# Changing a minibinder against UPF0234 protein CMJ08_01540

The target is UPF0234 protein CMJ08_01540, from Alphaproteobacteria.

Target sequence: MPTFDIVNKVDIEAFKNAIDAVNREILNRYDFKGSISKIHLEEDTYYLLAESDMKLNQIKDLLTKNLVRKNVDIKSISFEKIEKASGGNLRLPLILNQGINKENAQKIIKYLKDQKLKIQTSVQGEQLRVSGKKRDDLQITISKLKELEISIPLNFINFRD

Starting minibinder: MSRRERIRQLRTDIRELKRDIRYARRQIAELAAEGKHPEDLELAIRALRGLQADLREAKRQLAAQ

The predicted pose of the binder on its target:
């Protein structure tokens, strides 16, 4: 029975390299001289740290361009809400959208059911498996998945008969 | 680094930046047509802005060689 997997695999090394590039640029830019601005990891969560909203937005600009330069899909990240940090500073949690969590898996499954496709879907850890009787049914499924509104990148791999 | 090596590196950087800008523009067009994820569109626009600034700087440095 033909199958393929729906995955969201983020190149973690490229992501870390993009963050390193941001921090190097901040250290070398005149407009950041004396600023506490940086991206740092604290207890498995990355944070943007800055003195102001303007500095946070500048860090966002640096981050997004460096993600593109390192071939990391911008949908691989999201920002939570700005938090107050010590000394009147601001911090902004940066979330890496690795894999397909329960919420996104349910969105994909519901979407595929609504399309009334001749396929079956199963959850397998952080990914989904799609199976169908015909390869044509899988191709239609992939085309529909490319139309799906979802805030993570999706890739389709591991095609088997 | 020799002047020739700097020029080759700058030309390589410019080529890569132009490719990355084309990718960012395509992403913006796709996200704008979808109209579904304004946060992703904002991030794509931020990326384009930063890449364009880098391209301008690389061209300025090449001209100064």
């Amino acid at each position: 029975m033909p199958t393929f997997d729906i995955v969201n695999k983020v190149d973690i090394e490229a992501f870390k390299n993009a963050i390193d590039a941001v921090n190097r640029e901040i250290l070398n830019r005149y407009d950041f001289k004396g600023s506490i601005s940086k991206i740092h990891l604290e207890e498995d969560t990355y944070y943007l740290l800055a003195e102001s909203d303007m500095k946070l937005n500048q860090i966002k600009d640096l981050l997004t361009k460096n993600l593109v330069r390192k071939n990391v899909d911008i949908k691989s990240i999201s920002f939570e809400k700005i938090e107050k940090a010590s000394g009147g500073n601001l911090r902004l949690p940066l979330i890496l959208n690795q894999g397909i969590n329960k919420e996104n898996a349910q969105k994909i499954i519901k979407y595929l059911k609504d399309q009334k496709l001749k396929i079956q879907t199963s959850v397998q850890g952080e990914q989904l498996r799609v199976s169908g009787k015909k390869r044509d049914d899988l191709q239609i499924t992939i085309s529909k998945l490319k139309e799906l509104e979802i805030s993570i990148p999706l890739n389709f791999i591991n095609f088997r008969d | 680094m020799s002047r020739r090596e700097r020029i080759r590196q700058l030309r390589t950087d410019i080529r890569e930046l132009k490719r990355d800008i084309r990718y960012a523009r395509r992403q913006i067009a796709e996200l704008a047509a979808e109209g579904k994820h304004p946060e992703d569109l904002e991030l794509a626009i931020r990326a384009l802005r930063g890449l364009q600034a880098d391209l301008r700087e690389a061209k300025r440095q090449l001209a100064a060689q």

Every structure and outcome here is a prediction model's reading of the interface, not a laboratory measurement.

## Candidate 1: H37Q, D40A, D54E

With H37Q, D40A and D54E, the candidate comes out behind the starting design in the prediction. Originally, the binder's loop residue His37 rests on target Glu149 and Ser151. On binder helix 2, Asp40 touches target Lys75, and Asp54 forms salt bridges with target Lys65 and Arg69. The variant cannot be placed reliably, so its contacts are unknown and no single change can be blamed.

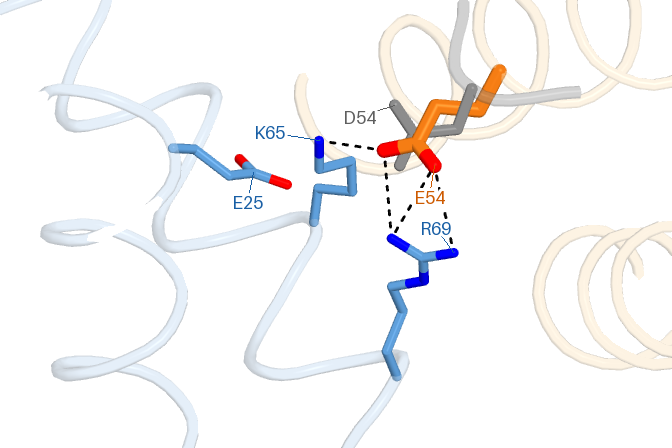
D54E beside target Glu25, Lys65 and Arg69, with the old side chain gray, the new one orange and target residues blue. These views use one predicted model apiece and draw its polar contacts as dashes; the text follows the consensus of the predictions, so the two can differ.

## Candidate 2: K36H, L43I, R46S

K36H, L43I and R46S put this candidate far behind the start in the prediction. Binder Lys36, in the loop, had touched target Glu149. On helix 2, binder Leu43 had nestled against target Thr64, Ile74, Ile77 and Phe79, while binder Arg46 paired with target Asp61. No dependable binding arrangement emerges. Serine cannot form that salt bridge, and isoleucine may fit the nonpolar patch differently, so either could contribute.

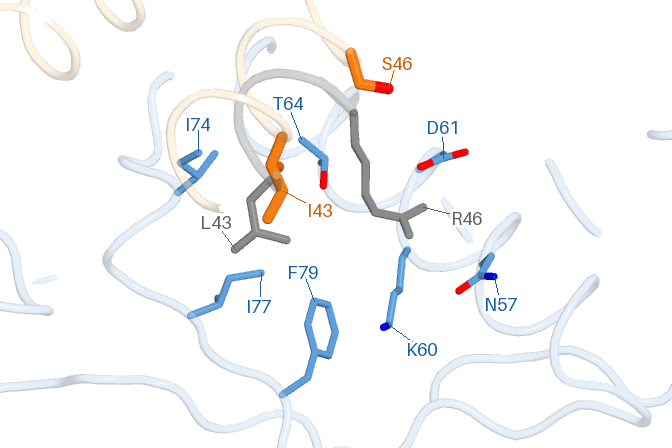
R46S and L43I with target Asn57, Lys60, Asp61, Thr64, Ile74, Ile77 and Phe79.

## Candidate 3: K36N, L43N, D54Y

Combining K36N, L43N and D54Y leaves the design far behind the start, with its predicted position uncertain. Asparagine at binder position 43 offers a polar amide to a largely hydrophobic patch. Tyrosine at 54 gives up the charge that complemented target Lys65 and Arg69. Both are plausible costs, though they cannot be separated from the loop change.

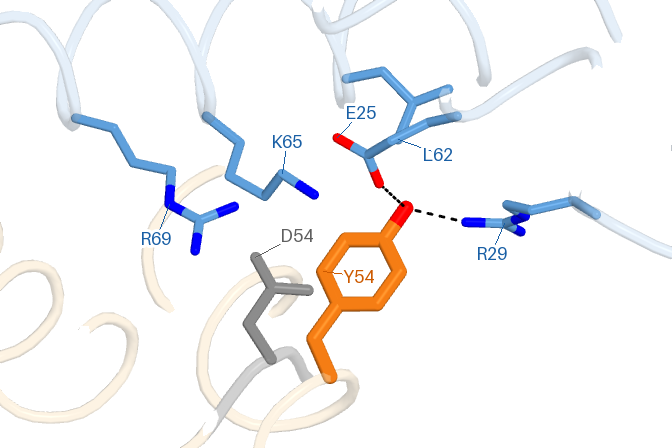
D54Y among target Glu25, Arg29, Leu62, Lys65 and Arg69.

## Candidate 4: Y23K, R46N, A47L

The candidate carrying Y23K, R46N and A47L comes out far behind the start in the prediction. Binder Tyr23, on helix 1, had only grazed target Val68 and Asp73, while binder Ala47 sat against target Thr64. Leucine may be too large there, and binder Asn46 lacks the charge to pair with target Asp61. Without a trustworthy model of the complex, these remain guesses.

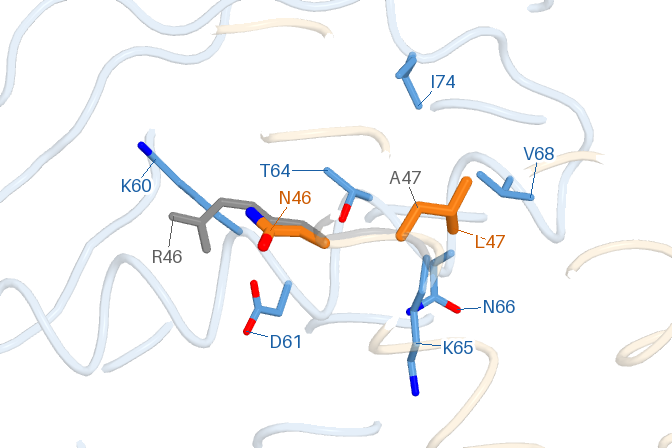
R46N and A47L, laid onto the earlier design's pose, near target Lys60, Asp61, Thr64, Lys65 and Val68.

## Candidate 5: D40Y

D40Y alone comes out far ahead of the start in the prediction and becomes the running best. Binder Asp40, early in helix 2, had leaned only on target Lys75. Tyrosine lies against target Ile74, Lys75 and Ser151 and hydrogen bonds to the backbone of target Ile77 and Ser151.

The likely advantage is that the ring covers nonpolar surface while the hydroxyl reaches exposed backbone groups. That apparently outweighs the contacts lost between binder Leu43 and target Ile77, and between binder Arg46 and target Lys60.

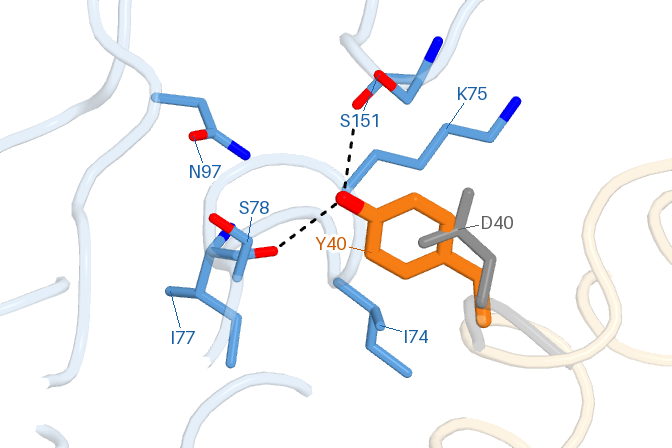
D40Y with target Ile74, Lys75, Ile77, Ser78, Asn97 and Ser151.

## Candidate 6: D20E

Adding D20E drops the design behind the running best in the prediction. Binder Asp20, on helix 1, already touches target Arg69, and the longer glutamate adds a salt bridge to it. However, binder Leu17 loses target Arg69, binder Tyr40 stops packing against target Ser151, and binder Leu43 leaves target Ile74. The new charge pair may not repay the packing lost elsewhere.

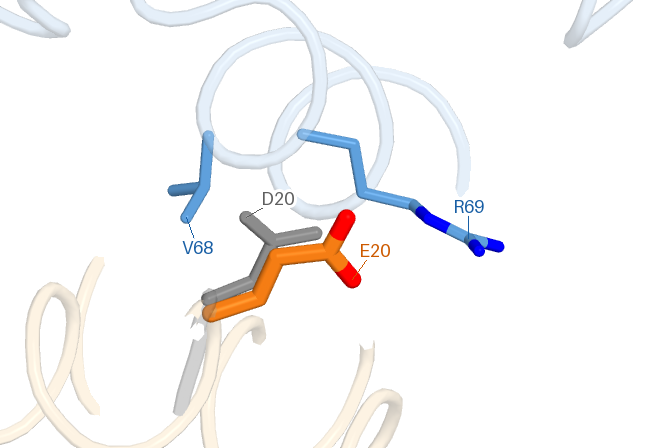
D20E next to target Val68 and Arg69.

## Candidate 7: D20E, L43A, A44D

Together, D20E, L43A and A44D come out far behind the running best, and the prediction finds no convincing fit. Alanine removes most of the binder side chain that met target Thr64, Ile74 and Phe79. Aspartate at binder position 44 would put a charge beside the hydrophobic target Ile74. D20E alone costs less, so the helix 2 changes probably add to the damage.

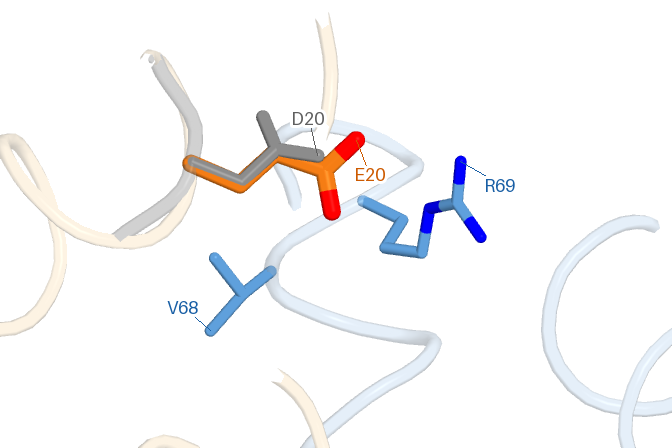
D20E, with the variant laid onto the earlier design's pose, beside target Val68 and Arg69.

## Candidate 8: D20M, Y23W, A44F

The prediction places D20M, Y23W and A44F far behind the running best. Before the changes, binder Asp20 touches target Arg69, binder Tyr23 rests on target Val68, and binder Ala44 just reaches target Ile74. All three replacements are bulkier, so crowding is possible, but the variant's placement is too uncertain to show it.

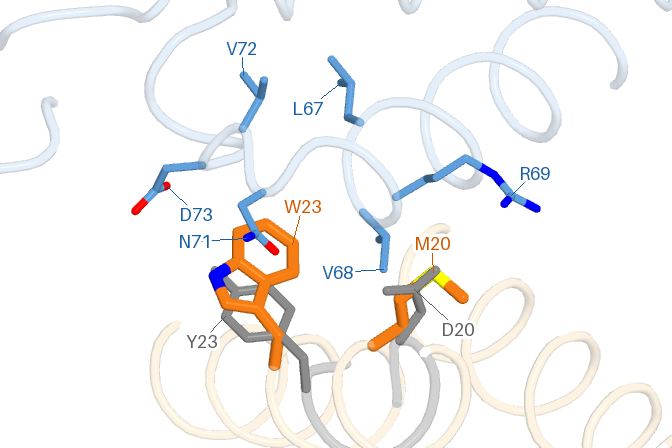
Y23W and D20M with target Leu67, Val68, Arg69, Asn71, Val72 and Asp73.

## Candidate 9: H37F

With H37F, the candidate comes out ahead in the prediction, and the change joins D40Y in the running best. Binder His37 had been touching only target Ser151, whereas phenylalanine spreads across target Glu149, Ile150 and Ser151. A larger, less polar ring seems to cover this target loop better, even though binder Leu43 loses contact with target Ile74.

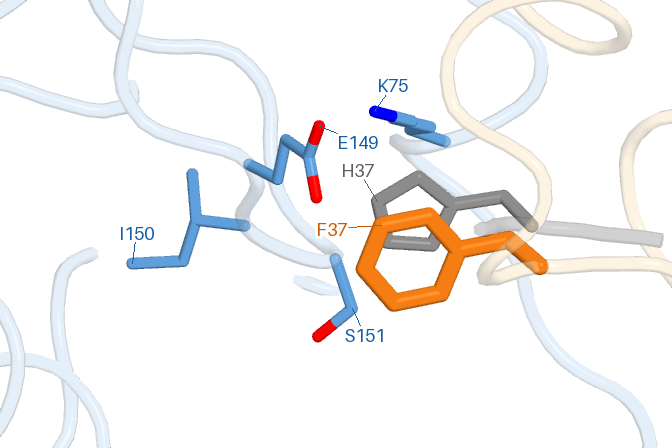
H37F against target Lys75, Glu149, Ile150 and Ser151.

## Candidate 10: E34Q

E34Q comes out about level with the running best in the prediction and is not kept. Near the end of helix 1, binder Glu34 forms a salt bridge with target Lys75 and touches target Glu149. Glutamine keeps only the latter contact. Either the bridge is worth little, or its loss is offset by removing a negative charge beside the target's glutamate.

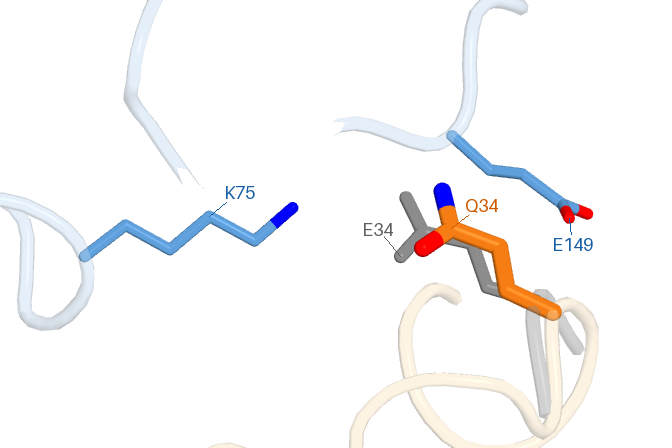
E34Q with target Lys75 and Glu149.

## Candidate 11: L17V, F37D, L43E

L17V, F37D and L43E send the candidate far behind the running best, with no reliable complex predicted. Valine shortens the helix 1 side chain that reached target Arg69. Binder Asp37 would put an acid near target Glu149 in place of a ring, and binder Glu43 would bring a charge toward target Phe79. Lost hydrophobic packing is a reasonable explanation for the group.

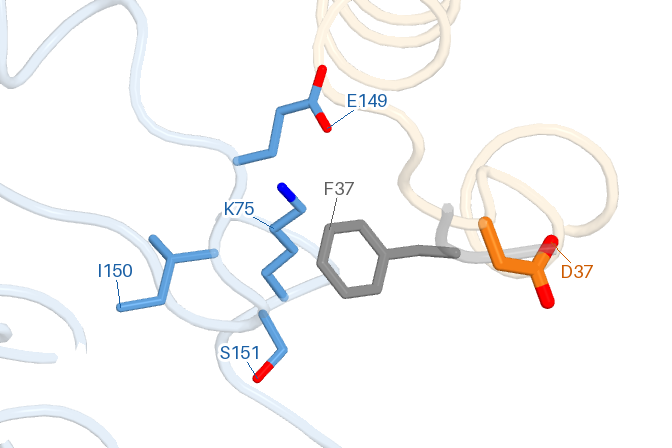
F37D, laid onto the earlier design's pose, with target Lys75, Glu149, Ile150 and Ser151.

## Candidate 12: E34Q, A44L, G50A

The combination of E34Q, A44L and G50A comes out ahead in the prediction, and all three pass into the running best. Binder Gln34 hydrogen bonds to target Lys75 in place of the salt bridge. Binder Leu44 packs against target Ile74, which alanine had hardly reached. Binder Ala50 still only brushes target Lys65, but alanine generally stabilizes a helix better than glycine.

Elsewhere, binder Asp20 gains a salt bridge with target Arg69 and binder Tyr23 engages target Asn71 and Asp73, while the losses include binder Leu43's contact with target Phe79. Since E34Q alone is neutral, A44L, G50A or their combination probably supplies the gain.

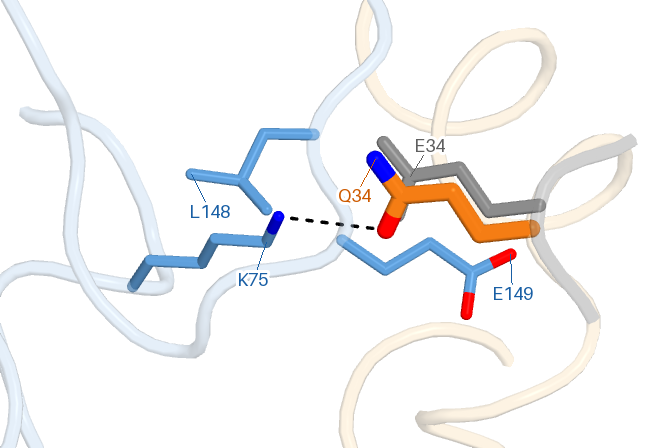
E34Q beside target Lys75, Leu148 and Glu149.

## Candidate 13: L31I, R46H, A50W

This candidate, with L31I, R46H and A50W, falls behind the running best in the prediction. Binder Ile31 stays marginal, and binder His46 trades the salt bridge with target Asp61 for a hydrogen bond. Binder Trp50 gains packing against target Arg29, Asp61 and Leu62. Meanwhile, binder Tyr23 and Gln27 lose their hydrogen bonds to the target backbone, and binder Leu51 leaves target Val68. The new contacts may come at the expense of more useful ones.

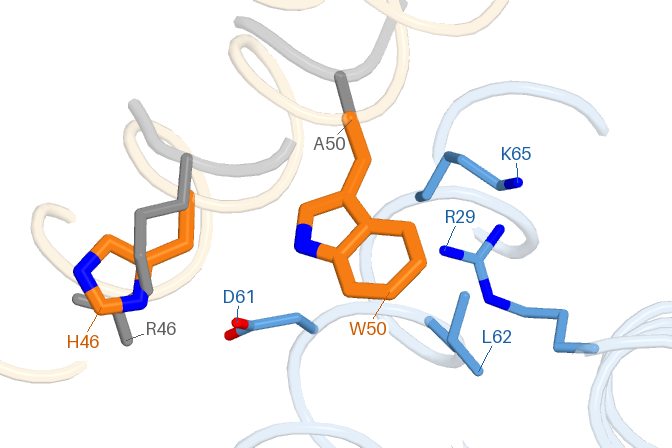
A50W and R46H with target Arg29, Asp61, Leu62 and Lys65.

## Candidate 14: R46K

R46K finishes roughly even with the running best in the prediction, so arginine stays. Binder Lys46 preserves the salt bridge with target Asp61, though it no longer packs against that residue. This suggests that positive charge matters more here than arginine's particular shape.

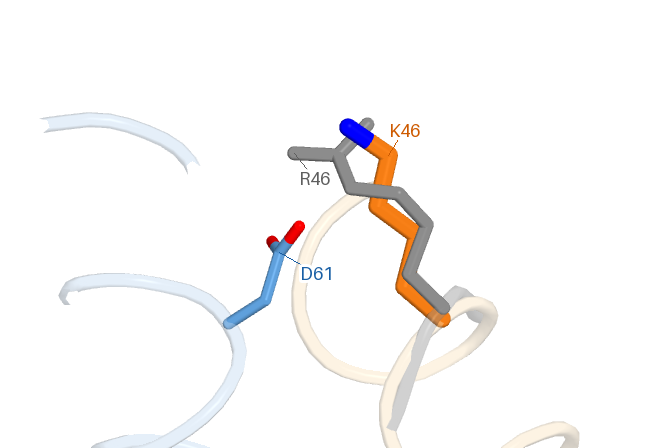
R46K opposite target Asp61.

## Candidate 15: K36R, L43P, L44Q

With K36R, L43P and L44Q, the design comes out far behind the running best in the prediction. Binder Arg36 only skims the target, and binder Gln44 still meets target Ile74, now with a polar side chain. Binder Pro43 gives up leucine's packing against target Lys60 and Thr64, and binder Tyr23 and Gln27 lose their hydrogen bonds to the target backbone. Proline tends to disrupt helices, making it a likely but unproven culprit.

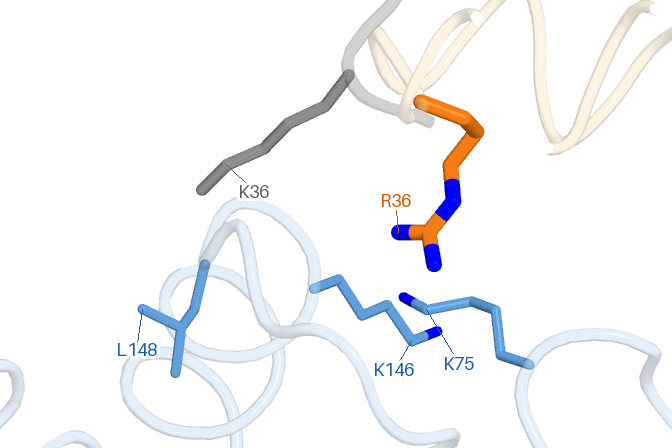
K36R, with the old binder laid onto the new pose, near target Lys75, Lys146 and Leu148.

## Candidate 16: E16Y, Y23H, Y40I

In the prediction, E16Y, Y23H and Y40I land far behind the running best. Binder position 16, already peripheral, has no lasting contact as tyrosine. Binder His23 hydrogen bonds to target Asn71 but lets go of target Val68 and Asp73. Binder Ile40 keeps target Ile74 while losing target Lys75 and the backbone bond to target Ile77. The smaller replacements seem unable to match the tyrosines' combination of packing and hydrogen bonding.

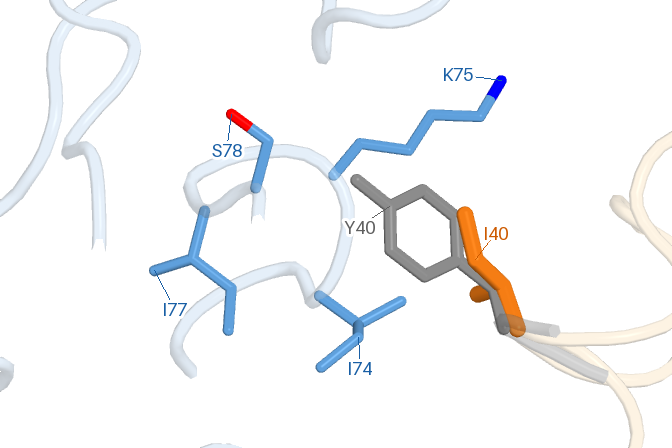
Y40I with target Ile74, Lys75, Ile77 and Ser78.

## Candidate 17: Y40F, L44F, D54N

Y40F, L44F and D54N come out far behind the running best, and the prediction cannot seat the binder with confidence. Binder Phe40 lacks the hydroxyl for bonding to the backbone of target Ile77. Binder Phe44 may crowd target Ile74, and binder Asn54 cannot form a salt bridge with target Lys65. Their individual costs are unknown.

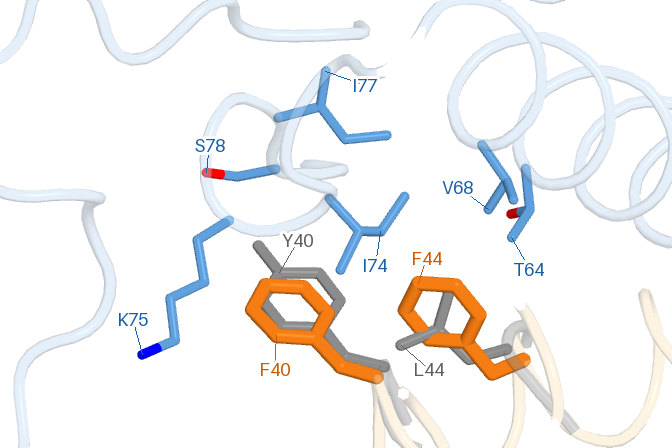
Y40F and L44F among target Thr64, Val68, Ile74, Lys75, Ile77 and Ser78.

## Candidate 18: Q27N, L31G, E39L

Making Q27N, L31G and E39L puts the candidate far behind the running best in the prediction. Binder Gln27 had hydrogen bonded to the backbone of target Ile74, binder Leu31 had lightly touched target Ile74 and Lys75, and binder Glu39 had paired with target Lys60. None of the replacements holds a contact. The binder also shifts, and its Tyr23 loses its partners. Asparagine may be too short, glycine may loosen helix 1, and leucine offers no charge.

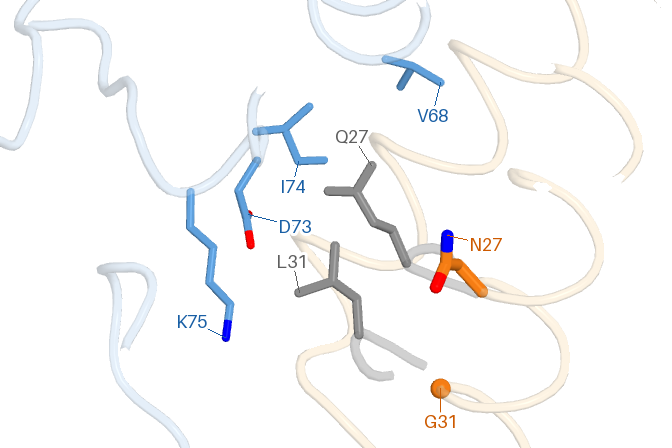
Q27N and L31G near target Val68, Asp73, Ile74 and Lys75.

## The overall best and what the target wants

Candidate 12 is the overall best, carrying E34Q, H37F, D40Y, A44L and G50A. It comes out far ahead of the start, with a confidently predicted interface.

Final sequence: MSRRERIRQLRTDIRELKRDIRYARRQIAELAAQGKFPEYLELLIRALRALQADLREAKRQLAAQ

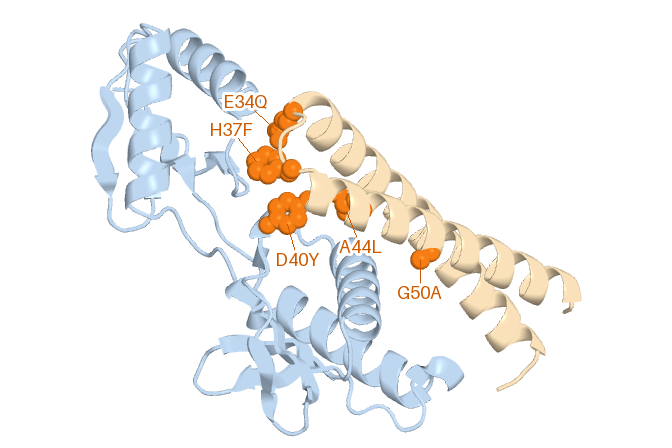
The final complex, with the target pale blue, the binder pale orange and side chains that differ from the start as orange spheres.

The predictions most clearly favor two aromatic residues on the binder, each supported by a single change. Tyrosine at 40 covers target Ile74 and Lys75 and bonds to the backbone of target Ile77. Phenylalanine at 37 lies against target Lys75, Ile150 and Ser151.

Along binder helix 2, the favored design presents Leu43, Leu44, Ala47 and Leu51 to the target surface around Thr64, Val68 and Ile74, and keeps a small alanine at 50. From helix 1, binder Tyr23 and Gln27 hydrogen bond to the backbone of target Asp73 and Ile74. Matching charges surround this core: binder Asp20, Glu39 and Asp54 meet target Arg69, Lys60 and Lys65, respectively, and either arginine or lysine at binder position 46 suits target Asp61. Most of these preferences rest on modelled contacts and grouped changes, so they are less certain.

The predictions disfavor combinations that put polar residues, alanine or proline at binder position 43, make 44 polar, replace Tyr23 or Tyr40, or add several bulky side chains at once. They do not necessarily reward an extra salt bridge or a larger side chain, so any new contact has to be weighed against the packing and backbone hydrogen bonds it displaces.